The site on the bacterial nickel import ATP-binding protein NikO posed a problem of mixed chemistry. Phenylalanines, methionines and tyrosines, many of them on loops, lay among charged side chains, so a binder had to cover greasy surface without burying a charge unpaired. The binder here was a helical minibinder of 66 residues. All the structures and binding effects described were computed, not measured.

Target sequence: MIKVDNLAYQYETQCVLDKLSFEVKAGEKVVLLGNNGSGKSTLLRILAGLYFGEGNYFYKDQLITKKSVGKTFRKEIGILFQNPETMMFNPTVYDEIAFGLREFDVENVDERVHAIAEKFHLTHHLQSSPLKLSGGEKQKVMLCAILVLEPQFLLLDEPTANMDPKTTGWFVDLLSEMNITTLISTHNISLAYELGDRALVLNDKHQLIYNGEIEALMKDKKILIEGNLLHLHAHKHKDFQHSHYHMHHF

Starting binder: MTEAERREARKAALRARMIALFRQKRGAENFVDIYYDLLELLERIYAAETQGQLDEVERQLEEMER

A model of the two together, with the target as the first chain:
């Protein structure tokens, strides 16, 4: 699906990504882990064709550059930002969901909008302003707008950061039902196993320090600590000393 | 007004201008490219912590409005 080779990115001379190399195969669900500021959001935006770094990024064996990125790439890749308000341009929920369908000349716009709105329980909001919805409802609207295009590669930037536990559970179940190649960023290691099978870990030096199975990652305390995904907590029981690792949530 | 309140009011005003530009450019041949440029600018607005960062965003928005 994608291949990244020595990808680097700088913002105002500050390193944000330091020569990353990896690939994501079709059908894989990959979790991108690391602390805030490690470069997760920047990497996702490069993969979505919003930013362009040094090195090479191939999508379906095609080199992606600012010159080469076109409508086919834009239609096939969906990105969800952490704050859905940063993506909302349309006056109604209907228009927000219909936007991509109209721009890419997809047929049966009305039918497709109503079908996905019903699936997400948003039908009664279709004529509402998206900015007046709850945060969880705004997130669902933007998911509808992305998924209605049936993307081949889905990029999710901290999608659970603003969700309550019930909505998080719903979202995890939704992802498990989808057969879409997915890269999901989070700093919450406790959700990683539910979100995918492979992990990429960025450290605070903006380097890729792990690329492999999530199960093996969970056994590698050194990588988890270097990635700022765990803090060592010691718990003493009355008769025994016992240490536990705790996952921190945003 | 506090500095934080002034920053948030400016962010809201810039966002409103971007929505107006989005609607004005609907139907253009390069509208998908314009849309992605606006997504980048909205990200910078969201992340901005200083008036100087918003000055940079406004300058680019003014160029796109021409």
């Amino acid at each position: 699906m994608i291949k990244v080779d020595n990808l680097a990115y700088q913002y105002e001379t500050q390193c944000v990504l330091d020569k990353l190399s990896f690939e994501v195969k079709a059908g894989e669900k990959v979790v991108l882990l690391g602390n805030n500021g490690s470069g997760k959001s920047t990497l996702l935006r490069i993969l979505a064709g919003l930013y362009f770094g040094e090195g090479n990024y191939f999508y379906k064996d095609q080199l992606i550059t600012k010159k080469s990125v076109g409508k086919t790439f834009r239609k096939e890749i969906g990105i969800l930002f952490q704050n859905p308000e940063t993506m909302m341009f349309n006056p109604t929920v209907y228009d927000e969901i219909a936007f991509g369908l109209r721009e890419f000349d997809v047929e049966n716009v009305d039918e497709r909008v109503h079908a996905i709105a019903e699936k997400f329980h948003l039908t009664h909001h279709l004529q509402s302003s998206p900015l007046k919805l709850s945060g969880g409802e705004k997130q669902k609207v933007m998911l509808c707008a992305i998924l209605v295009l049936e993307p081949q590669f889905l990029l999710l930037d901290e999608p659970t950061a603003n969700m309550d536990p019930k909505t998080t559970g719903w979202f995890v179940d939704l992802l498990s039902e989808m057969n879409i190649t997915t890269l999901i960023s989070t700093h919450n290691i406790s959700l990683a196993y539910e979100l995918g099978d492979r992990a990429l870990v960025l450290n605070d030096k903006h380097q890729l320090i792990y690329n492999g199975e999530i199960e093996a990652l969970m056994k590698d305390k050194k990588i988890l600590i270097e990635g700022n995904l765990l803090h060592l907590h010691a718990h003493k029981h009355k008769d025994f000393q016992h240490s536990h690792y705790h996952m921190h949530h945003f | 007004m506090t500095e934080a309140e002034r920053r948030e009011a400016r962010k809201a005003a810039l966002r409103a201008r971007m929505i107006a530009l989005f609607r004005q450019k609907r139907g253009a041949e390069n509208f998908v490219d314009i849309y992605y440029d606006l997504l980048e600018l909205l990200e910078r607005i969201y992340a901005a912590e200083t008036q100087g960062q918003l000055d940079e965003v406004e300058r680019q928005l003014e160029e796109m409005e021409r």

In the starting model, helix 2 of the binder supplied most of the interface, with helix 1 alongside it. Each design was made from, and compared with, the best one up to that point, called the parent.

## Design 1: Y36V

The Y36V variant was predicted to bind about as well as the parent. On helix 2, the binder's Y36 had rested against target L50 and R74. Valine is much shorter, but it could not be placed reliably, so the contacts did not explain why losing the ring cost so little. The swap was not kept.

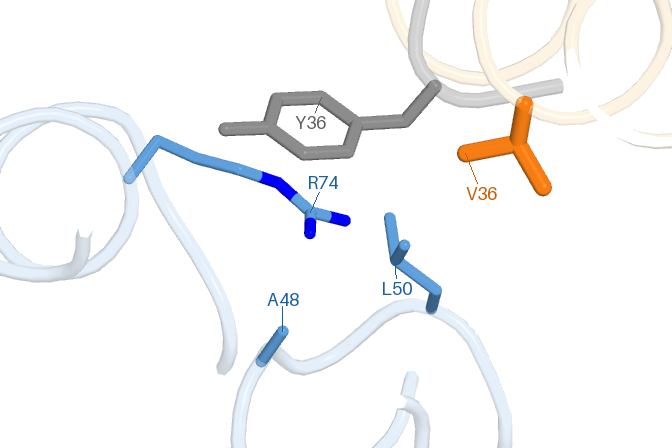
The Y36V swap, with the old side chain in gray, the new one in orange, and target A48, L50 and R74 in blue. Each close-up shows one of several predicted models, with close polar atoms joined by dashes; the description keeps to bonds found in a majority of the models.

## Design 2: L39D/E43K

With L39D/E43K in place, the target was expected to be engaged worse than by the parent. On helix 2, L39 had sat among target L50, M87 and F89, while E43 formed a salt bridge with target R45 and a hydrogen bond to T86. The variant gave no dependable pose. A carboxylate in a greasy patch and a lysine facing an arginine were both plausible penalties, and both swaps were dropped.

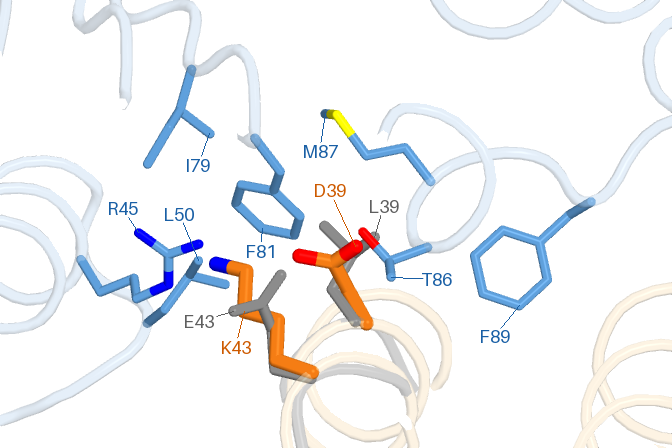
L39D/E43K laid onto the parent's pose, near target R45, L50, T86, M87 and F89.

## Design 3: R15E

All told, the R15E variant was predicted to bind more weakly. From helix 1, R15 had hydrogen-bonded to the backbone of target E85 and M88 and leaned on L131. Glutamate cannot donate those bonds and might be repelled by E85, although its own placement was uncertain. Arginine stayed.

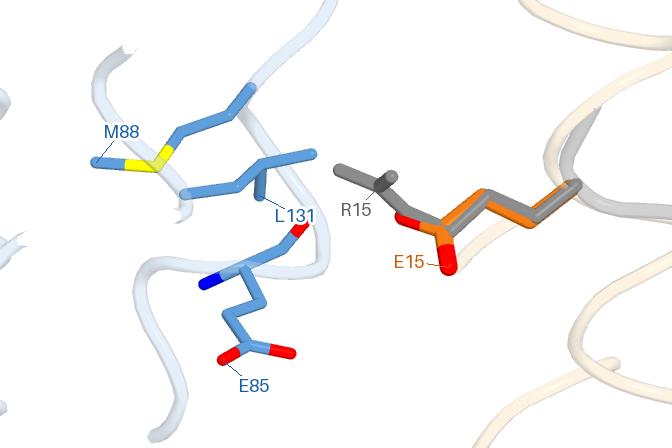
R15E overlaid on the parent's pose, with target E85, M88 and L131.

## Design 4: F22L

The calculations placed F22L below the parent. The binder's F22, on helix 1, had lain against target F89, N90 and F99. No trustworthy geometry emerged for leucine, but since it is also hydrophobic, the loss suggested that the ring's size or flat face mattered. Phenylalanine was retained.

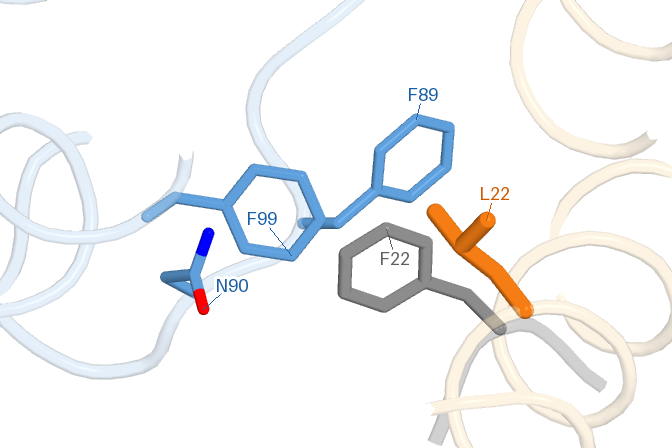
F22L beside target F89, N90 and F99.

## Design 5: L42R/Y46F

L42R/Y46F was modelled as an affinity-reducing change. Both helix 2 residues had touched target T86, and L42 also met F89. Putting a charge against that ring seemed the likelier cost, but the variant's pose was unresolved and the missing tyrosine hydroxyl could also have counted. The pair was set aside.

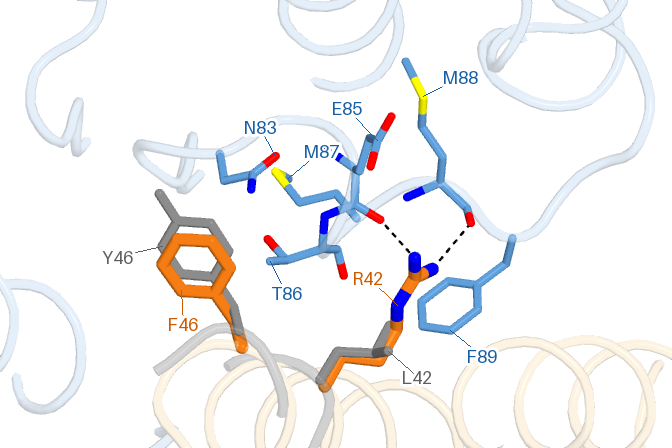
L42R/Y46F with target N83 and the stretch from E85 to F89.

## Design 6: R15A/F22I

The change to R15A/F22I loosened the binder's predicted hold. On helix 1, alanine could not make R15's hydrogen bonds to the target backbone, and isoleucine removed the ring that had met target F89, N90 and F99. Either loss could have been responsible, and there was no reliable pose to inspect. The starting binder remained the parent.

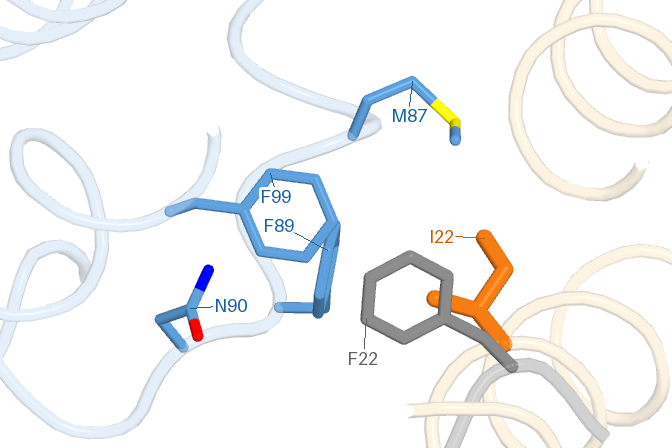
F22I among target M87, F89, N90 and F99.

## Design 7: V32L/L42M

The V32L/L42M variant was predicted to be a far stronger binder than the parent. Early in helix 2, V32 had contacted target R74 and F104, whereas the longer leucine reached K71. Further along, M42 kept leucine's partners, target T86 and F89, and its flexible chain may have fitted them more closely.

The binder's R15 meanwhile lost its hydrogen bonds to the backbone of target E85 and M88. The contacts did not readily account for so large a gain, and neither swap could be credited alone. Both were carried forward.

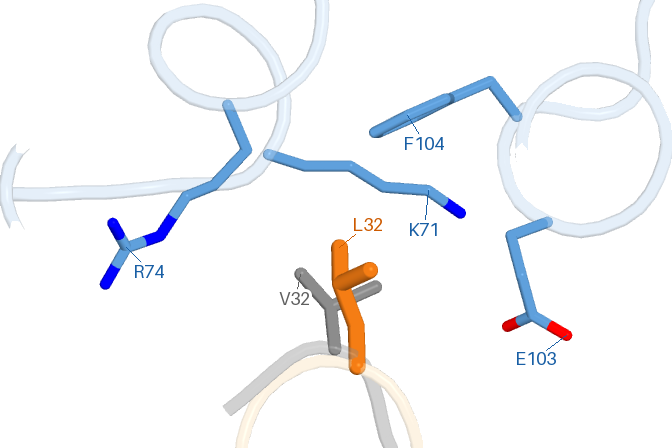
V32L with target K71, R74, E103 and F104.

## Design 8: Y36L/E43D

With Y36L/E43D in place, the target was engaged about as well as by the new parent, according to the prediction. L36 kept the contact with target R74 but gave up L50. The shorter D43 preserved the salt bridge to target R45 and the packing against F81, and hydrogen-bonded to Y51 instead of T86. The binder's R23 also picked up target P91. These trades apparently balanced, and the pair was not adopted.

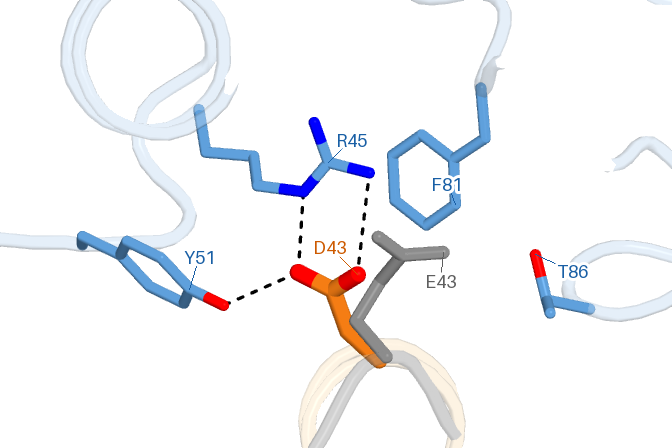
E43D surrounded by target R45, Y51, F81 and T86.

## Design 9: E40R

Overall, the E40R variant was computed to bind more strongly. On helix 2, E40 had simply rested against target Y51. Arginine kept that contact, added packing against L50 and donated a hydrogen bond to the L50 backbone, which glutamate could not do. That extra reach and bonding plausibly explained the gain. Elsewhere, the binder's Y46 gained a hydrogen bond to target E85, and E43 lost its bond to target T86. This design became the parent.

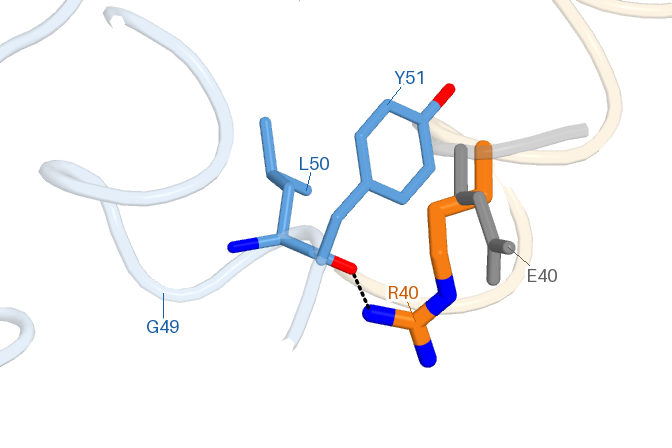
E40R next to target G49, L50 and Y51.

## Design 10: Y36R/E43M

The prediction put Y36R/E43M far below the parent. Methionine could not replace E43's salt bridge with target R45, and arginine brought a positive charge to where Y36 had met target L50 and R74. Lost attraction and added repulsion were a reasonable reading, though no firm pose confirmed it. Neither swap was kept.

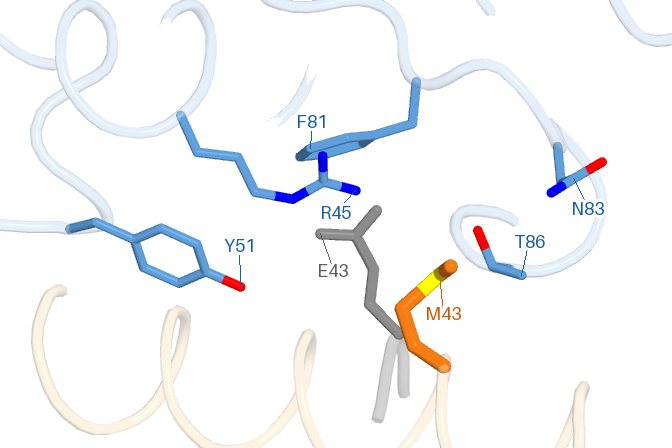
E43M with target R45, Y51, F81, N83 and T86.

## Design 11: Y35Q

Y35Q came out as roughly neutral for predicted affinity. On helix 2, Y35 had packed against target F89 and F99. Glutamine kept F99, lost F89 and hydrogen-bonded to target R74. Elsewhere, the binder's I19 met target F89, its L32 backbone bonded to target R74, and its Y36 bonded to the backbone of target A48. These gains may have offset the missing ring, and the parent stood.

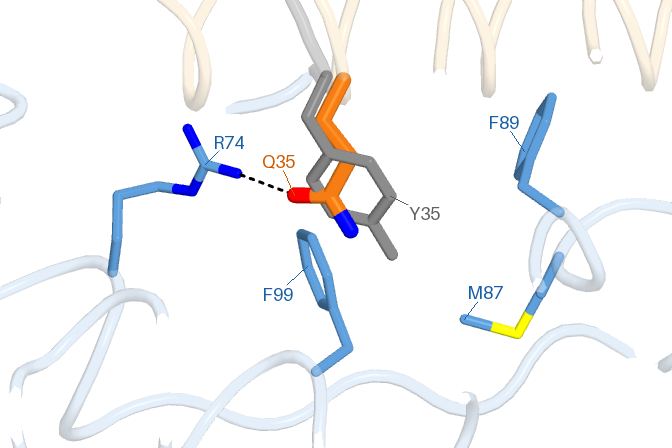
Y35Q near target R74, M87, F89 and F99.

## Design 12: E43D/R44M

Swapping in E43D/R44M tightened the binder's modelled hold. D43 again kept target R45 and F81 and added a hydrogen bond to Y51. Next to it on helix 2, R44 had made no lasting contact, and methionine only grazed target Y11 and Y51. The binder's R26 gained a hydrogen bond to target N90 and L39 reached target F81, while R40 let go of target L50 and Y46 lost its bond to target E85.

E43D had brought no net gain alongside Y36L in an earlier parent, so the benefit could have come from either swap or from their setting. Both went forward.

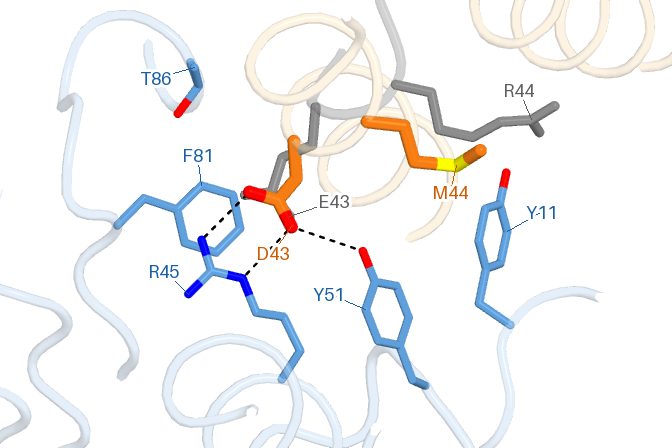
E43D/R44M with target Y11, R45, Y51, F81 and T86.

## Design 13: M18I

The M18I variant was a stronger predicted binder than the parent. On helix 1, M18 had only brushed target F89. Isoleucine settled against the ring, as did the neighbouring I19, although the binder's Y46 lost touch with target T86. A compact, branched side chain probably gave F89 a firmer surface than flexible methionine had. The swap was kept.

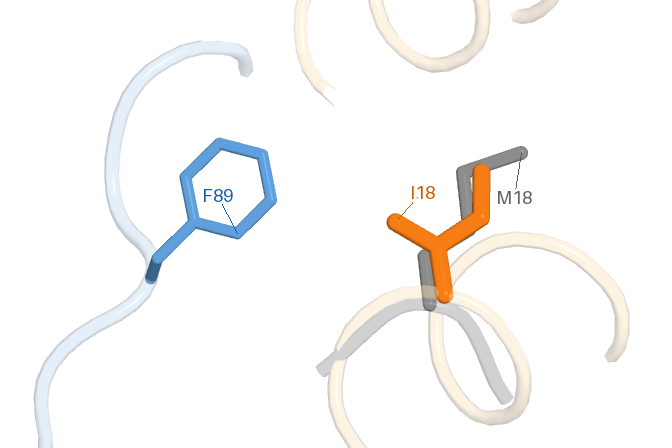
M18I beside target F89.

## Design 14: Y46S

With Y46S in place, predicted engagement of the target was about the same as the parent's. Near the end of helix 2, Y46 had by now come to rest on target N83, whereas serine made only a glancing contact with T86. The ring seemed to contribute little in this setting, and the parent was left unchanged.

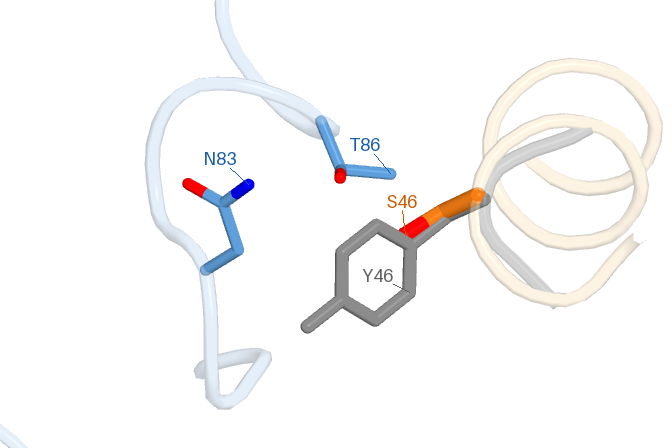
Y46S with target N83 and T86.

## Design 15: M44Y

The calculations placed M44Y level with the parent. The binder's M44 had scarcely reached target Y51, and tyrosine made fuller contact with it. Why that brought no gain was not evident from the contacts. Methionine stayed.

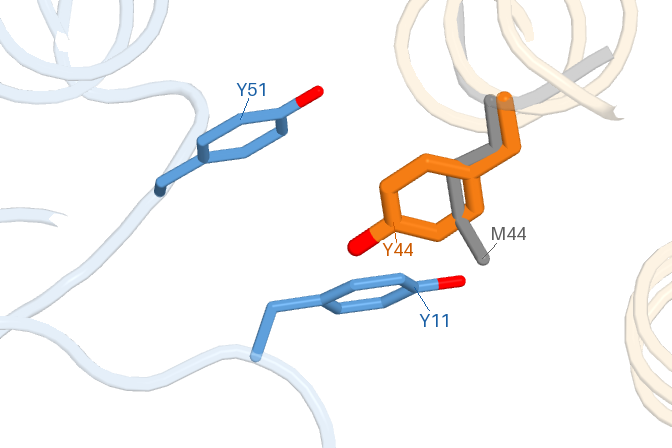
M44Y alongside target Y11 and Y51.

## The resulting binder

The best overall was design 13, which carried M18I/V32L/E40R/L42M/E43D/R44M. It was predicted to bind far better than the start, with a confidently modelled interface.

Final binder: MTEAERREARKAALRARIIALFRQKRGAENFLDIYYDLLRLMDMIYAAETQGQLDEVERQLEEMER

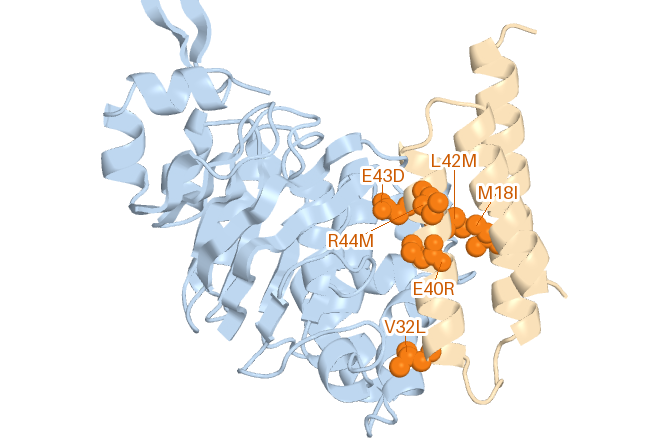
The whole final complex, with the target in pale blue, the binder in pale orange and the side chains that differ from the start as orange spheres.

## What the predictions favored

The predictions favored a hydrophobic cradle around target F89, built from binder I18, I19, F22, Y35, L38 and M42, with F22, F31 and Y35 covering target F99. Isoleucine was preferred to methionine at binder position 18, and phenylalanine to leucine at 22. Leucine at 32 and methionine at 42 were favored as a pair, while L39 filled the patch formed by target L50, F81 and M87.

Among charged residues, they favored arginine over glutamate at binder position 40, beside target Y51, and over glutamate at 15. They also pointed to an acid at 43, facing target R45, although that position was only ever changed together with another. Binder positions 35, 36, 44 and 46 were more forgiving, each accepting a quite different side chain with little predicted effect.

The features to avoid, inferred from paired swaps, were a charge at the hydrophobic binder positions 39 or 42, a positive residue at 36 near target R74, and loss of the carboxylate at 43.